The starting design is a nanobody that sits against a mostly helical face of a bacterial DUF4214 domain-containing protein, using all three CDR loops and part of its framework. All structures and binding effects described here are model predictions, not experimental findings.

The target sequence is: MTKEQEIMDFLSQNVFEPILTSSTASESLKKGVRYTIMRLNNLDPEGMVSYYWSAIVGTEKSTEFARQMRTEGFTRFEEVIDDFRDRFNDRWLKP

The starting binder sequence is: DVQLVESGGGLVQPGGSLRLSCAASESIRSFTLVAWYRQGPGEQRELVAVILSSGSTMYADSVKGRFTISRDNAKNMVYLLMSNLRPEDTAVYYCNRLFGGPWGQGTQVTVSS

The two are predicted to dock like this:
């Protein structure tokens, strides 16, 4: 399994599918998830981690996404961020 | 690695329809994301449609409302139903897992009068 596949499987199970299958998540939030998936397709592992990190940590236009996730009931988000960082950011990224 | 083999392409007139098939060598029940891509002459391969294990779908803006991706886990098949085809849809179409293994040969779709 490639590194890109590992990252995408993690994100799908822990972020994308929970949101996309939610009966209470707004269409705005689901649209953001779909956009994120389409953007990740063309990135290498470092780029995927960086994009996910900026989208979740909220460094630019993605700040609203992280806030919206919490507002709409995805409250275990910090645990997912910590697990993602431990698994992919420090161990597989090159300086 | 799971092999995915594309079929169902052909020559079709503008406004026509085709259904592409993607056959997997193993069970696709555990595949998180399966996608159709296409590559037109002189272009880079672009993502066209994605289907998640849950059945959730998403599409590139250029095909939204005209193309439908679906999966049949029992048959290990993924499909792309293309309707209202346009000349700009002419391309070799590929299926793969997002960030999957090697690309197959693809299936040629030509939309021409």
């Amino acid at each position: 399994m490639t590194k890109e596949q590992e990252i995408m499987d993690f994100l799908s199970q822990n972020v994308f599918e929970p949101i996309l299958t939610s009966s209470t998540a707004s269409e705005s939030l689901k649209k953001g998830v779909r956009y994120t998936i389409m953007r990740l397709n063309n990135l290498d592992p470092e780029g995927m981690v960086s994009y996910y990190w900026s989208a979740i940590v909220g460094t630019e236009k993605s700040t609203e996404f992280a806030r919206q996730m919490r507002t709409e009931g995805f409250t275990r988000f910090e645990e997912v961020i910590d697990d993602f960082r431990d698994r992919f950011n420090d161990r597989w990224l090159k300086p | 690695d799971v092999q995915l083999v594309e079929s169902g392409g052909g020559l079709v007139q503008p406004g026509g329809s085709l259904r592409l098939s993607c056959a997997a060598s193993e069970s696709i029940r555990s595949f998180t994301l399966v996608a159709w891509y296409r590559q037109g002459p002189g272009e880079q391969r672009e993502l066209v449609a994605v289907i998640l294990s849950s059945g959730s779908t998403m599409y590139a803006d250029s095909v939204k409302g005209r193309f439908t991706i679906s999966r049949d886990n029992a048959k290990n098949m993924v499909y792309l139903l293309m309707s209202n085809l346009r000349p700009e849809d002419t391309a070799v179409y590929y299926c793969n897992r997002l960030f999957g293994g090697p690309w197959g040969q693809g299936t040629q779709v030509t939309v021409s009068s």

Residues are numbered sequentially along each chain, not by an antibody scheme. In CDR1, Thr32 hydrogen-bonds to target Asp9 and Leu33 rests on target Met8. CDR2 hydrogen-bonds to target Glu17 through Ser53 and Ser54, while its Met58 lies across target Arg34, Ile37 and Met38. In CDR3, Arg97 forms a salt bridge with target Asp9, and Phe99 nestles among target Glu4, Gln5, Met8, Leu40, Asn41 and Met48. Framework residues Tyr37 and Leu47 also meet target Asn41.

Each candidate edits the best binder so far, called the parent sequence, and is compared with it.

The first candidate is Y59L/G101Y, and the call is that predicted binding is flat. Binder position 59 only grazes target Met38, whether tyrosine or leucine, and Tyr101 finds no steady partner. Binder Phe99 loses its packing against target Gln5, at no evident cost. The parent sequence stays.

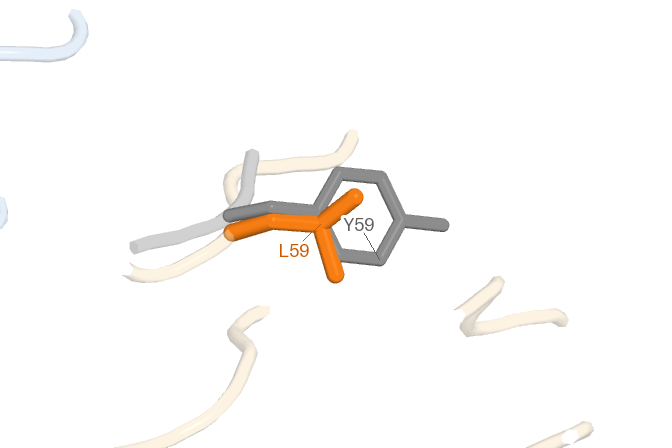
Close-up of Y59L, with no target residue near enough to draw; in the close-ups the old side chain is gray, the new one orange and target residues blue. Dashes in these pictures mark polar contacts in a single prediction; some don't hold up in repeat predictions, and the text doesn't count them.

The predicted affinity of M58G/G100L trails that of the parent sequence by a wide margin. The model cannot place this binder reliably. Removing the Met58 side chain gives up its cover of target Arg34, Ile37 and Met38, while leucine adds bulk to a CDR3 glycine that only brushed target Gln5. Either could be responsible, and both are discarded.

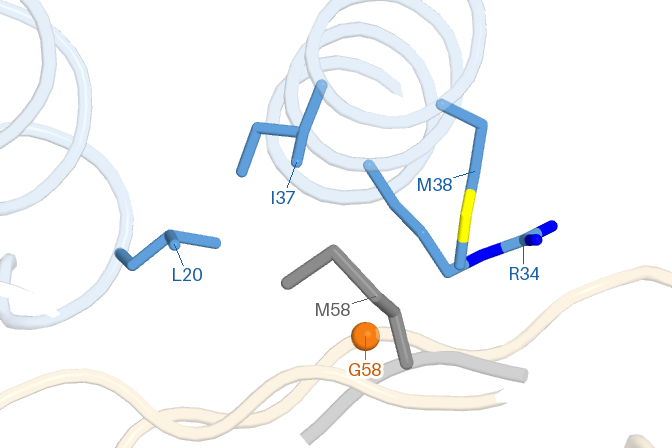
M58G with target Leu20, Arg34, Ile37 and Met38.

For Y59R/F99K, the predicted outcome is a gain of affinity. Arg59 remains peripheral. Lys99 keeps the phenylalanine's contacts with target Glu4, Met8, Asn41 and Met48, gives up those with Gln5 and Leu40, and adds hydrogen bonds to the target backbone at Asn41 and Leu43. Lysine plausibly suits this site because its hydrocarbon stem can pack while its amine reaches carbonyl oxygens where a helix ends. Binder Leu98 also settles against target Met8 and Asn41, and binder Leu52 against target Leu20. The contacts point to Lys99, though the pair is tested together, and both edits enter the parent sequence.

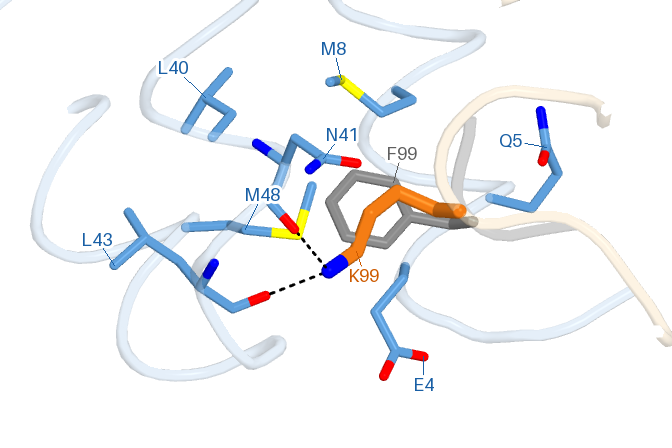
F99K with target Glu4, Met8, Asn41, Leu43, Met48 and their neighbors.

The call on G100I is that predicted binding is sharply down. No dependable complex emerges, and this time a single edit is responsible. Since binder Gly100 hardly meets target Gln5, its value probably lies in loop shape: glycine allows tight turns and backbone angles that larger residues resist. The glycine stays.

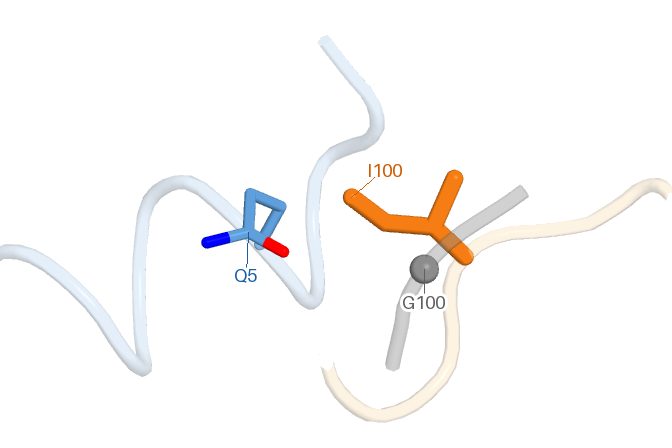
G100I beside target Gln5.

With L52T/R97G, expected affinity falls far short of the parent sequence, and the binder again has no reliable placement. Threonine shortens a side chain that lay against target Glu17 and Leu20. Glycine removes the positive charge near target Asp9, although Arg97 touches it only lightly in this parent. The two effects cannot be separated, and neither edit is kept.

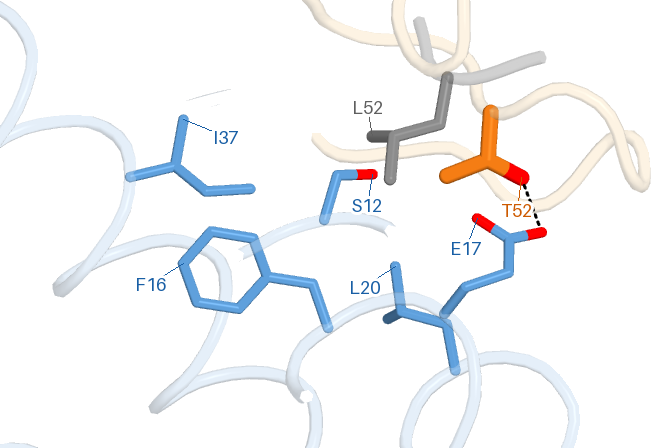
L52T with target Ser12, Phe16, Glu17, Leu20 and Ile37.

For M58V, the model predicts a gain of affinity. Valine still packs against target Arg34 and Met38 but releases Ile37, which binder Val50 now contacts. A compact, branched side chain may let this surface seat more closely than the long, flexible methionine does. Val58 joins the parent sequence.

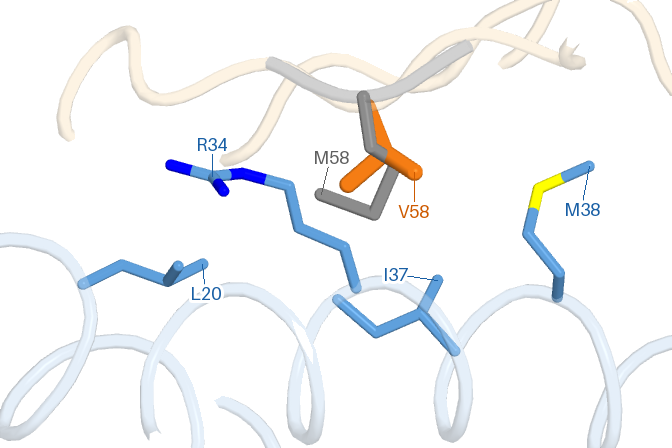
M58V with target Leu20, Arg34, Ile37 and Met38.

The call for K99I is that predicted binding is down. Isoleucine packs against the same target residues as lysine, and its backbone hydrogen-bonds to target Gln5, but it has no amine for the target backbone at Asn41 and Leu43. Binder Tyr37 also loses its packing on target Asn41. Hydrophobic contact alone appears insufficient here, and Lys99 stays.

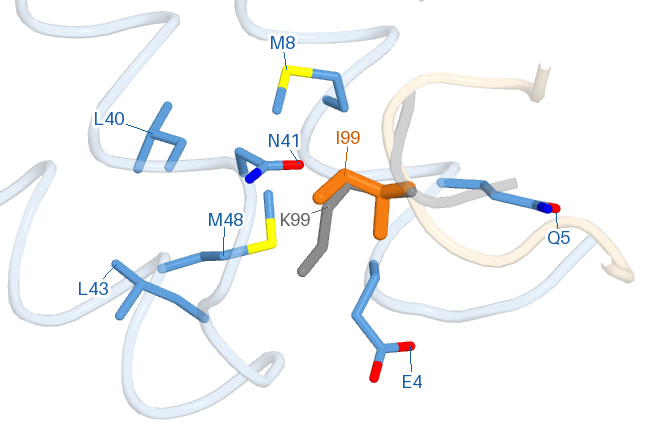
K99I with target Glu4, Gln5, Met8, Asn41, Leu43 and Met48.

The computed affinity of S56R/L98G is below that of the parent sequence. Arg56 extends the serine's contact with target Leu20 to Thr21, but Gly98 gives up the leucine's packing on target Met8 and Asn41. Next door, binder Lys99 loses target Met8 and its bond to the Asn41 backbone, and in CDR2 Leu52 loses target Leu20. Leu98 may brace the lysine, though the pair leaves this unproven. Both edits are dropped.

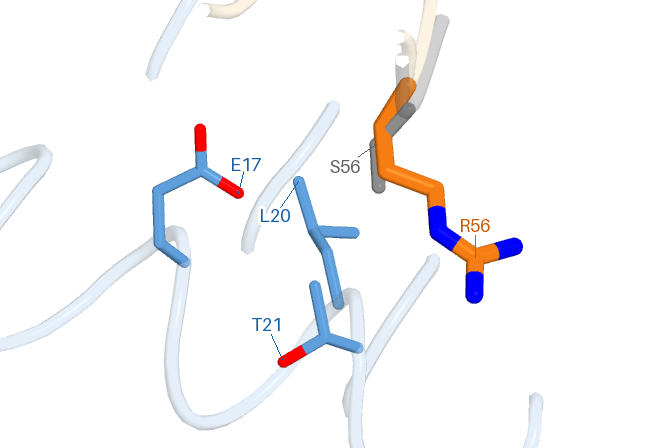
S56R with target Glu17, Leu20 and Thr21.

For L33I/G100L, the predicted outcome is a large loss of affinity. Ile33 keeps target Met8 but loses Ser12. Leu100 now packs against target Gln5, yet binder Lys99 slips off target Met8 and Met48, and binder Leu52 off target Leu20. This fits the earlier suggestion that bulk at position 100 distorts CDR3, although Ile33 may contribute. The parent sequence stands.

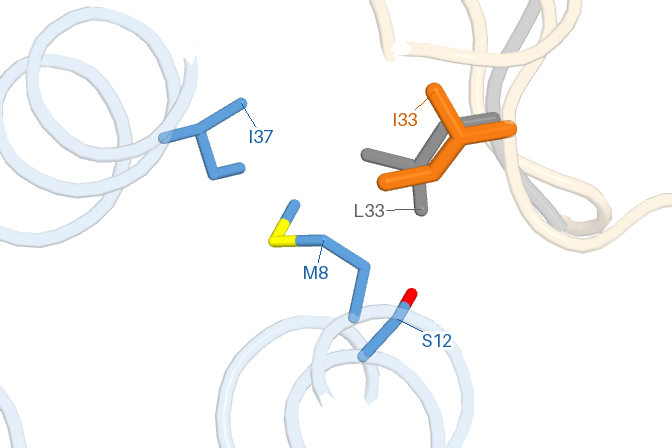
L33I with target Met8, Ser12 and Ile37.

The call on S53K/V58T is that predicted binding is flat. Lys53 loses the serine's side-chain hydrogen bond to target Glu17 but keeps the backbone one. Threonine, shaped much like valine, covers target Arg34 and Met38 and also touches Ile37. Both edits seem tolerated, but neither is adopted.

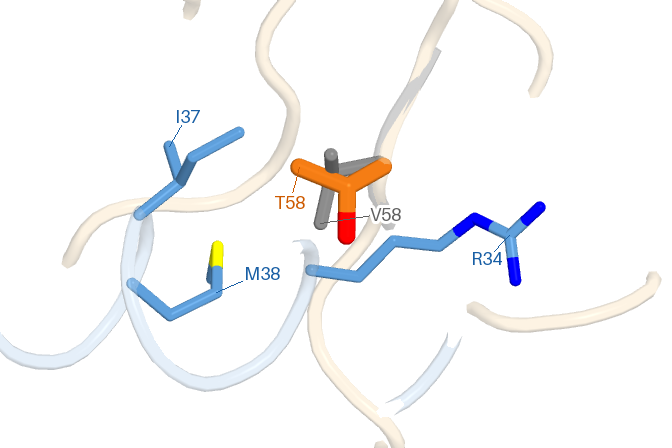
V58T with target Arg34, Ile37 and Met38.

The predicted affinity of V58L/K99R lies well below that of the parent sequence. Leu58 reaches target Ile37, and binder Val50 loses its hold there. Arg99 keeps the bonds to the target backbone and adds a salt bridge to target Glu4 and a backbone hydrogen bond to target Thr2, but loses target Met48. The new polar contacts do not rescue the pair, perhaps because the larger side chains fit less snugly. Both are set aside.

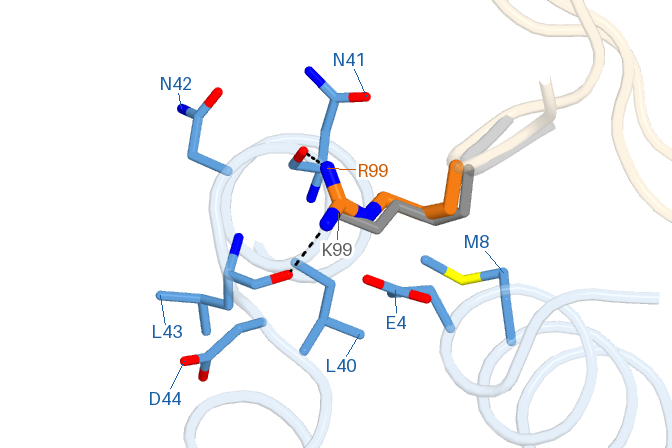
K99R with target Glu4, Met8, Asn41, Leu43 and nearby residues.

For T32K/V58Q, the forecast is a large loss of affinity, with no trustworthy arrangement of the complex. Lysine replaces a short hydrogen-bond partner of target Asp9 with a long one, and glutamine puts a polar amide where valine packed against target Arg34 and Met38. Either could be a poor fit, and neither is carried forward.

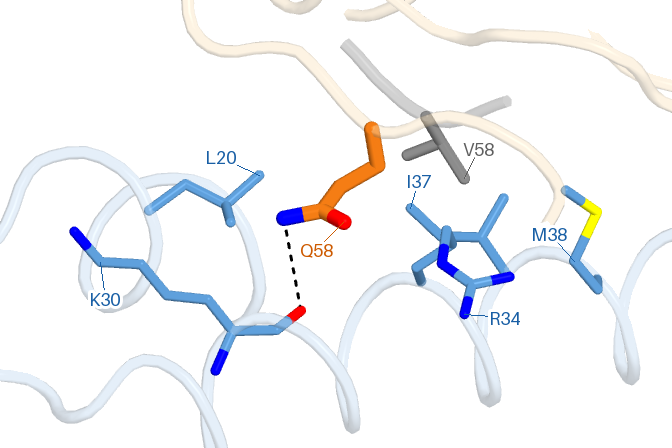
V58Q with target Leu20, Lys30, Arg34, Ile37 and Met38.

The call for G101T is that predicted binding is unchanged. Threonine makes no steady contact where glycine skimmed target Gln5. Binder Lys99 loses packing on target Met8 and Met48, so those contacts alone do not decide an outcome. Position 101 appears more forgiving than position 100, and the parent sequence stays.

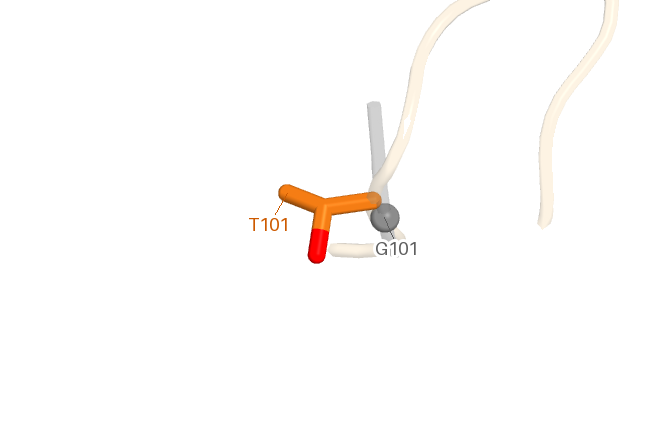
G101T, with no target residue close enough to draw.

The expected affinity of L52F/S53N trails that of the parent sequence. Phe52 adds target Ser12 and Phe16 to the leucine's contacts, and binder Lys99 gains a bond to the backbone of target Leu40. However, Asn53 forfeits both of the serine's hydrogen bonds to target Glu17, while in CDR1 Thr32 loses target Asp9 and Leu33 loses target Met8. The larger ring may push the neighboring loop out of place. Neither edit is kept.

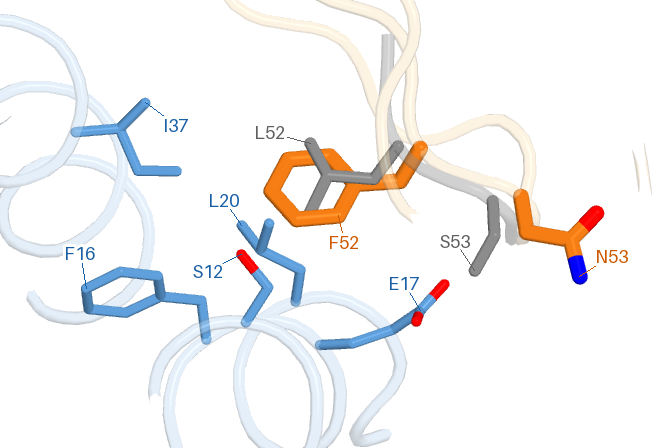
L52F/S53N with target Ser12, Phe16, Glu17, Leu20 and Ile37.

For T32N/R59Y, the predicted outcome is a gain of affinity. Asn32 preserves the hydrogen bond to target Asp9 and shifts its packing from Asp9 to Ser12 and Gln13, a polar stretch of helix that should suit an amide. Position 59 returns to tyrosine and has no steady contact before or after. Asn32 is thus the likelier contributor, though it is not tested alone. Both edits pass into the parent sequence.

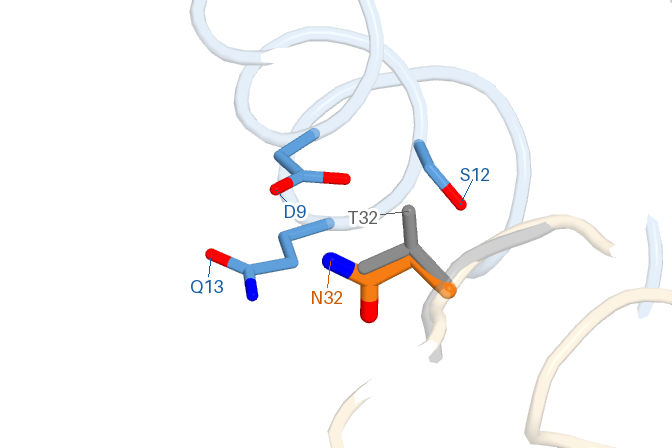
T32N with target Asp9, Ser12 and Gln13.

The call on L33I/K99R is that predicted binding is down. Ile33 retains the leucine's contacts with target Met8 and Ser12. Arg99 again reaches target Thr2 and pairs with Glu4, but gives up Met8, Met48 and the backbone bond to Gln5. Arginine has now appeared in two unfavorable pairs, which suggests, without isolating it, that its broad head fits less well than lysine's amine. The parent sequence is unchanged.

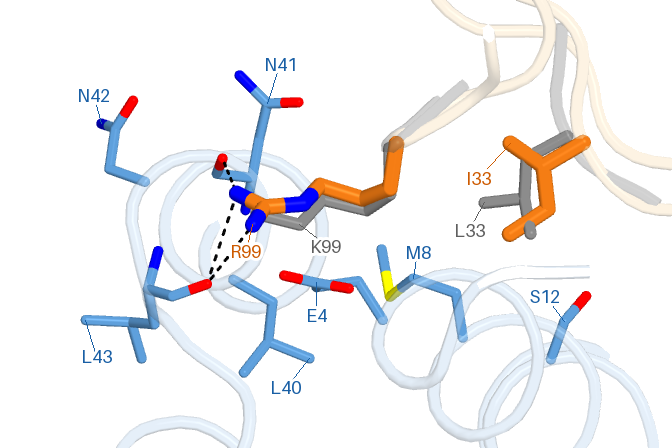
L33I/K99R with target Glu4, Met8, Ser12, Asn41 and Leu43.

The computed affinity of L33K/R97L falls far below that of the parent sequence. Lys33 gains a hydrogen bond to target Asn41 but leaves Ser12, and Leu97 abandons the salt bridge to target Asp9. Binder Leu52 and Leu98 lose target Leu20 and Asn41, respectively. Placing a charge beside a methionine and breaking an ion pair are both plausible costs, and both edits are discarded.

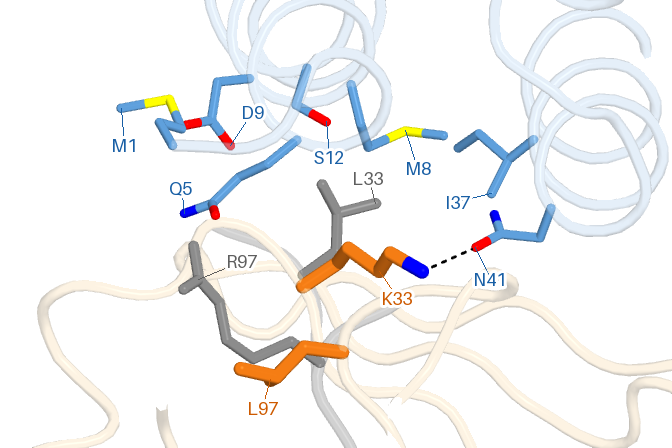
L33K/R97L with target Met8, Asp9, Ser12, Asn41 and surrounding residues.

For R29A/S53K, the model predicts no real change in affinity. Binder position 29 has no steady target contact with either side chain. Lys53 again keeps only the backbone hydrogen bond to target Glu17, forming no salt bridge despite its charge. The parent sequence stays.

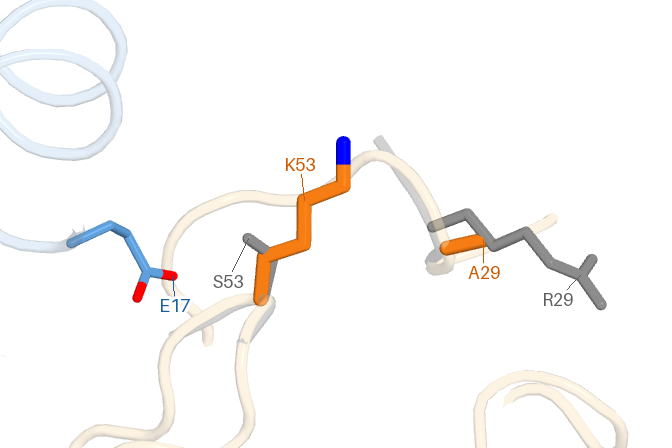
R29A/S53K with target Glu17.

The call for F31I/S53K is that predicted binding is flat. Neither Phe31 nor Ile31 engages the target steadily, and Lys53 behaves as before. These repeated neutral results suggest that the serine's hydroxyl is dispensable while the backbone bond to target Glu17 persists. The edits are not adopted.

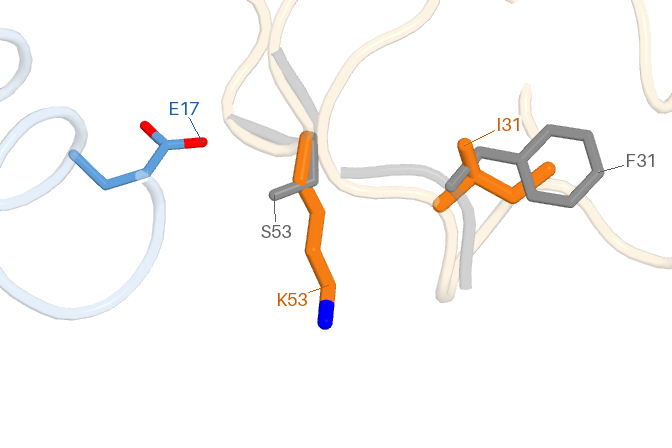
F31I/S53K with target Glu17.

The best design overall is the parent sequence established by T32N/R59Y. It differs from the start by T32N/M58V/F99K, has a confidently modelled interface, and is predicted to bind far better.

Its sequence is: DVQLVESGGGLVQPGGSLRLSCAASESIRSFNLVAWYRQGPGEQRELVAVILSSGSTVYADSVKGRFTISRDNAKNMVYLLMSNLRPEDTAVYYCNRLKGGPWGQGTQVTVSS

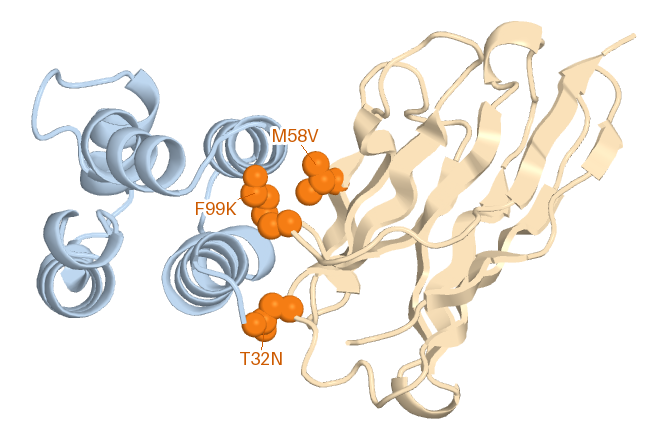
The whole final complex, with the target pale blue, the binder pale orange and the side chains that differ from the start as orange spheres.

For this target, the predictions favor close fit over added bulk. At binder position 99 they favor lysine, which packs among target Glu4, Met8 and Met48 and bonds to the backbone of Asn41 and Leu43. Position 58 does best with a small, branched side chain against target Arg34 and Met38: valine, or apparently threonine. Target Asp9 is best served by Asn32 and Arg97 together.

Around these, the favored design keeps leucines at binder positions 33, 52 and 98 for hydrophobic packing, Tyr37 and Leu47 against target Asn41, and hydrogen bonds from positions 53 and 54 to target Glu17. Binder positions 29, 31, 59 and 101 tolerate the changes tried.

The clearest things to avoid are a bulky replacement for binder Gly100 and a purely hydrophobic residue in place of Lys99. On the weaker evidence of paired edits, the predictions also disfavor arginine at 99, longer side chains at 58, lysine at 32 or 33, resizing Leu52, and removing Arg97 or Leu98.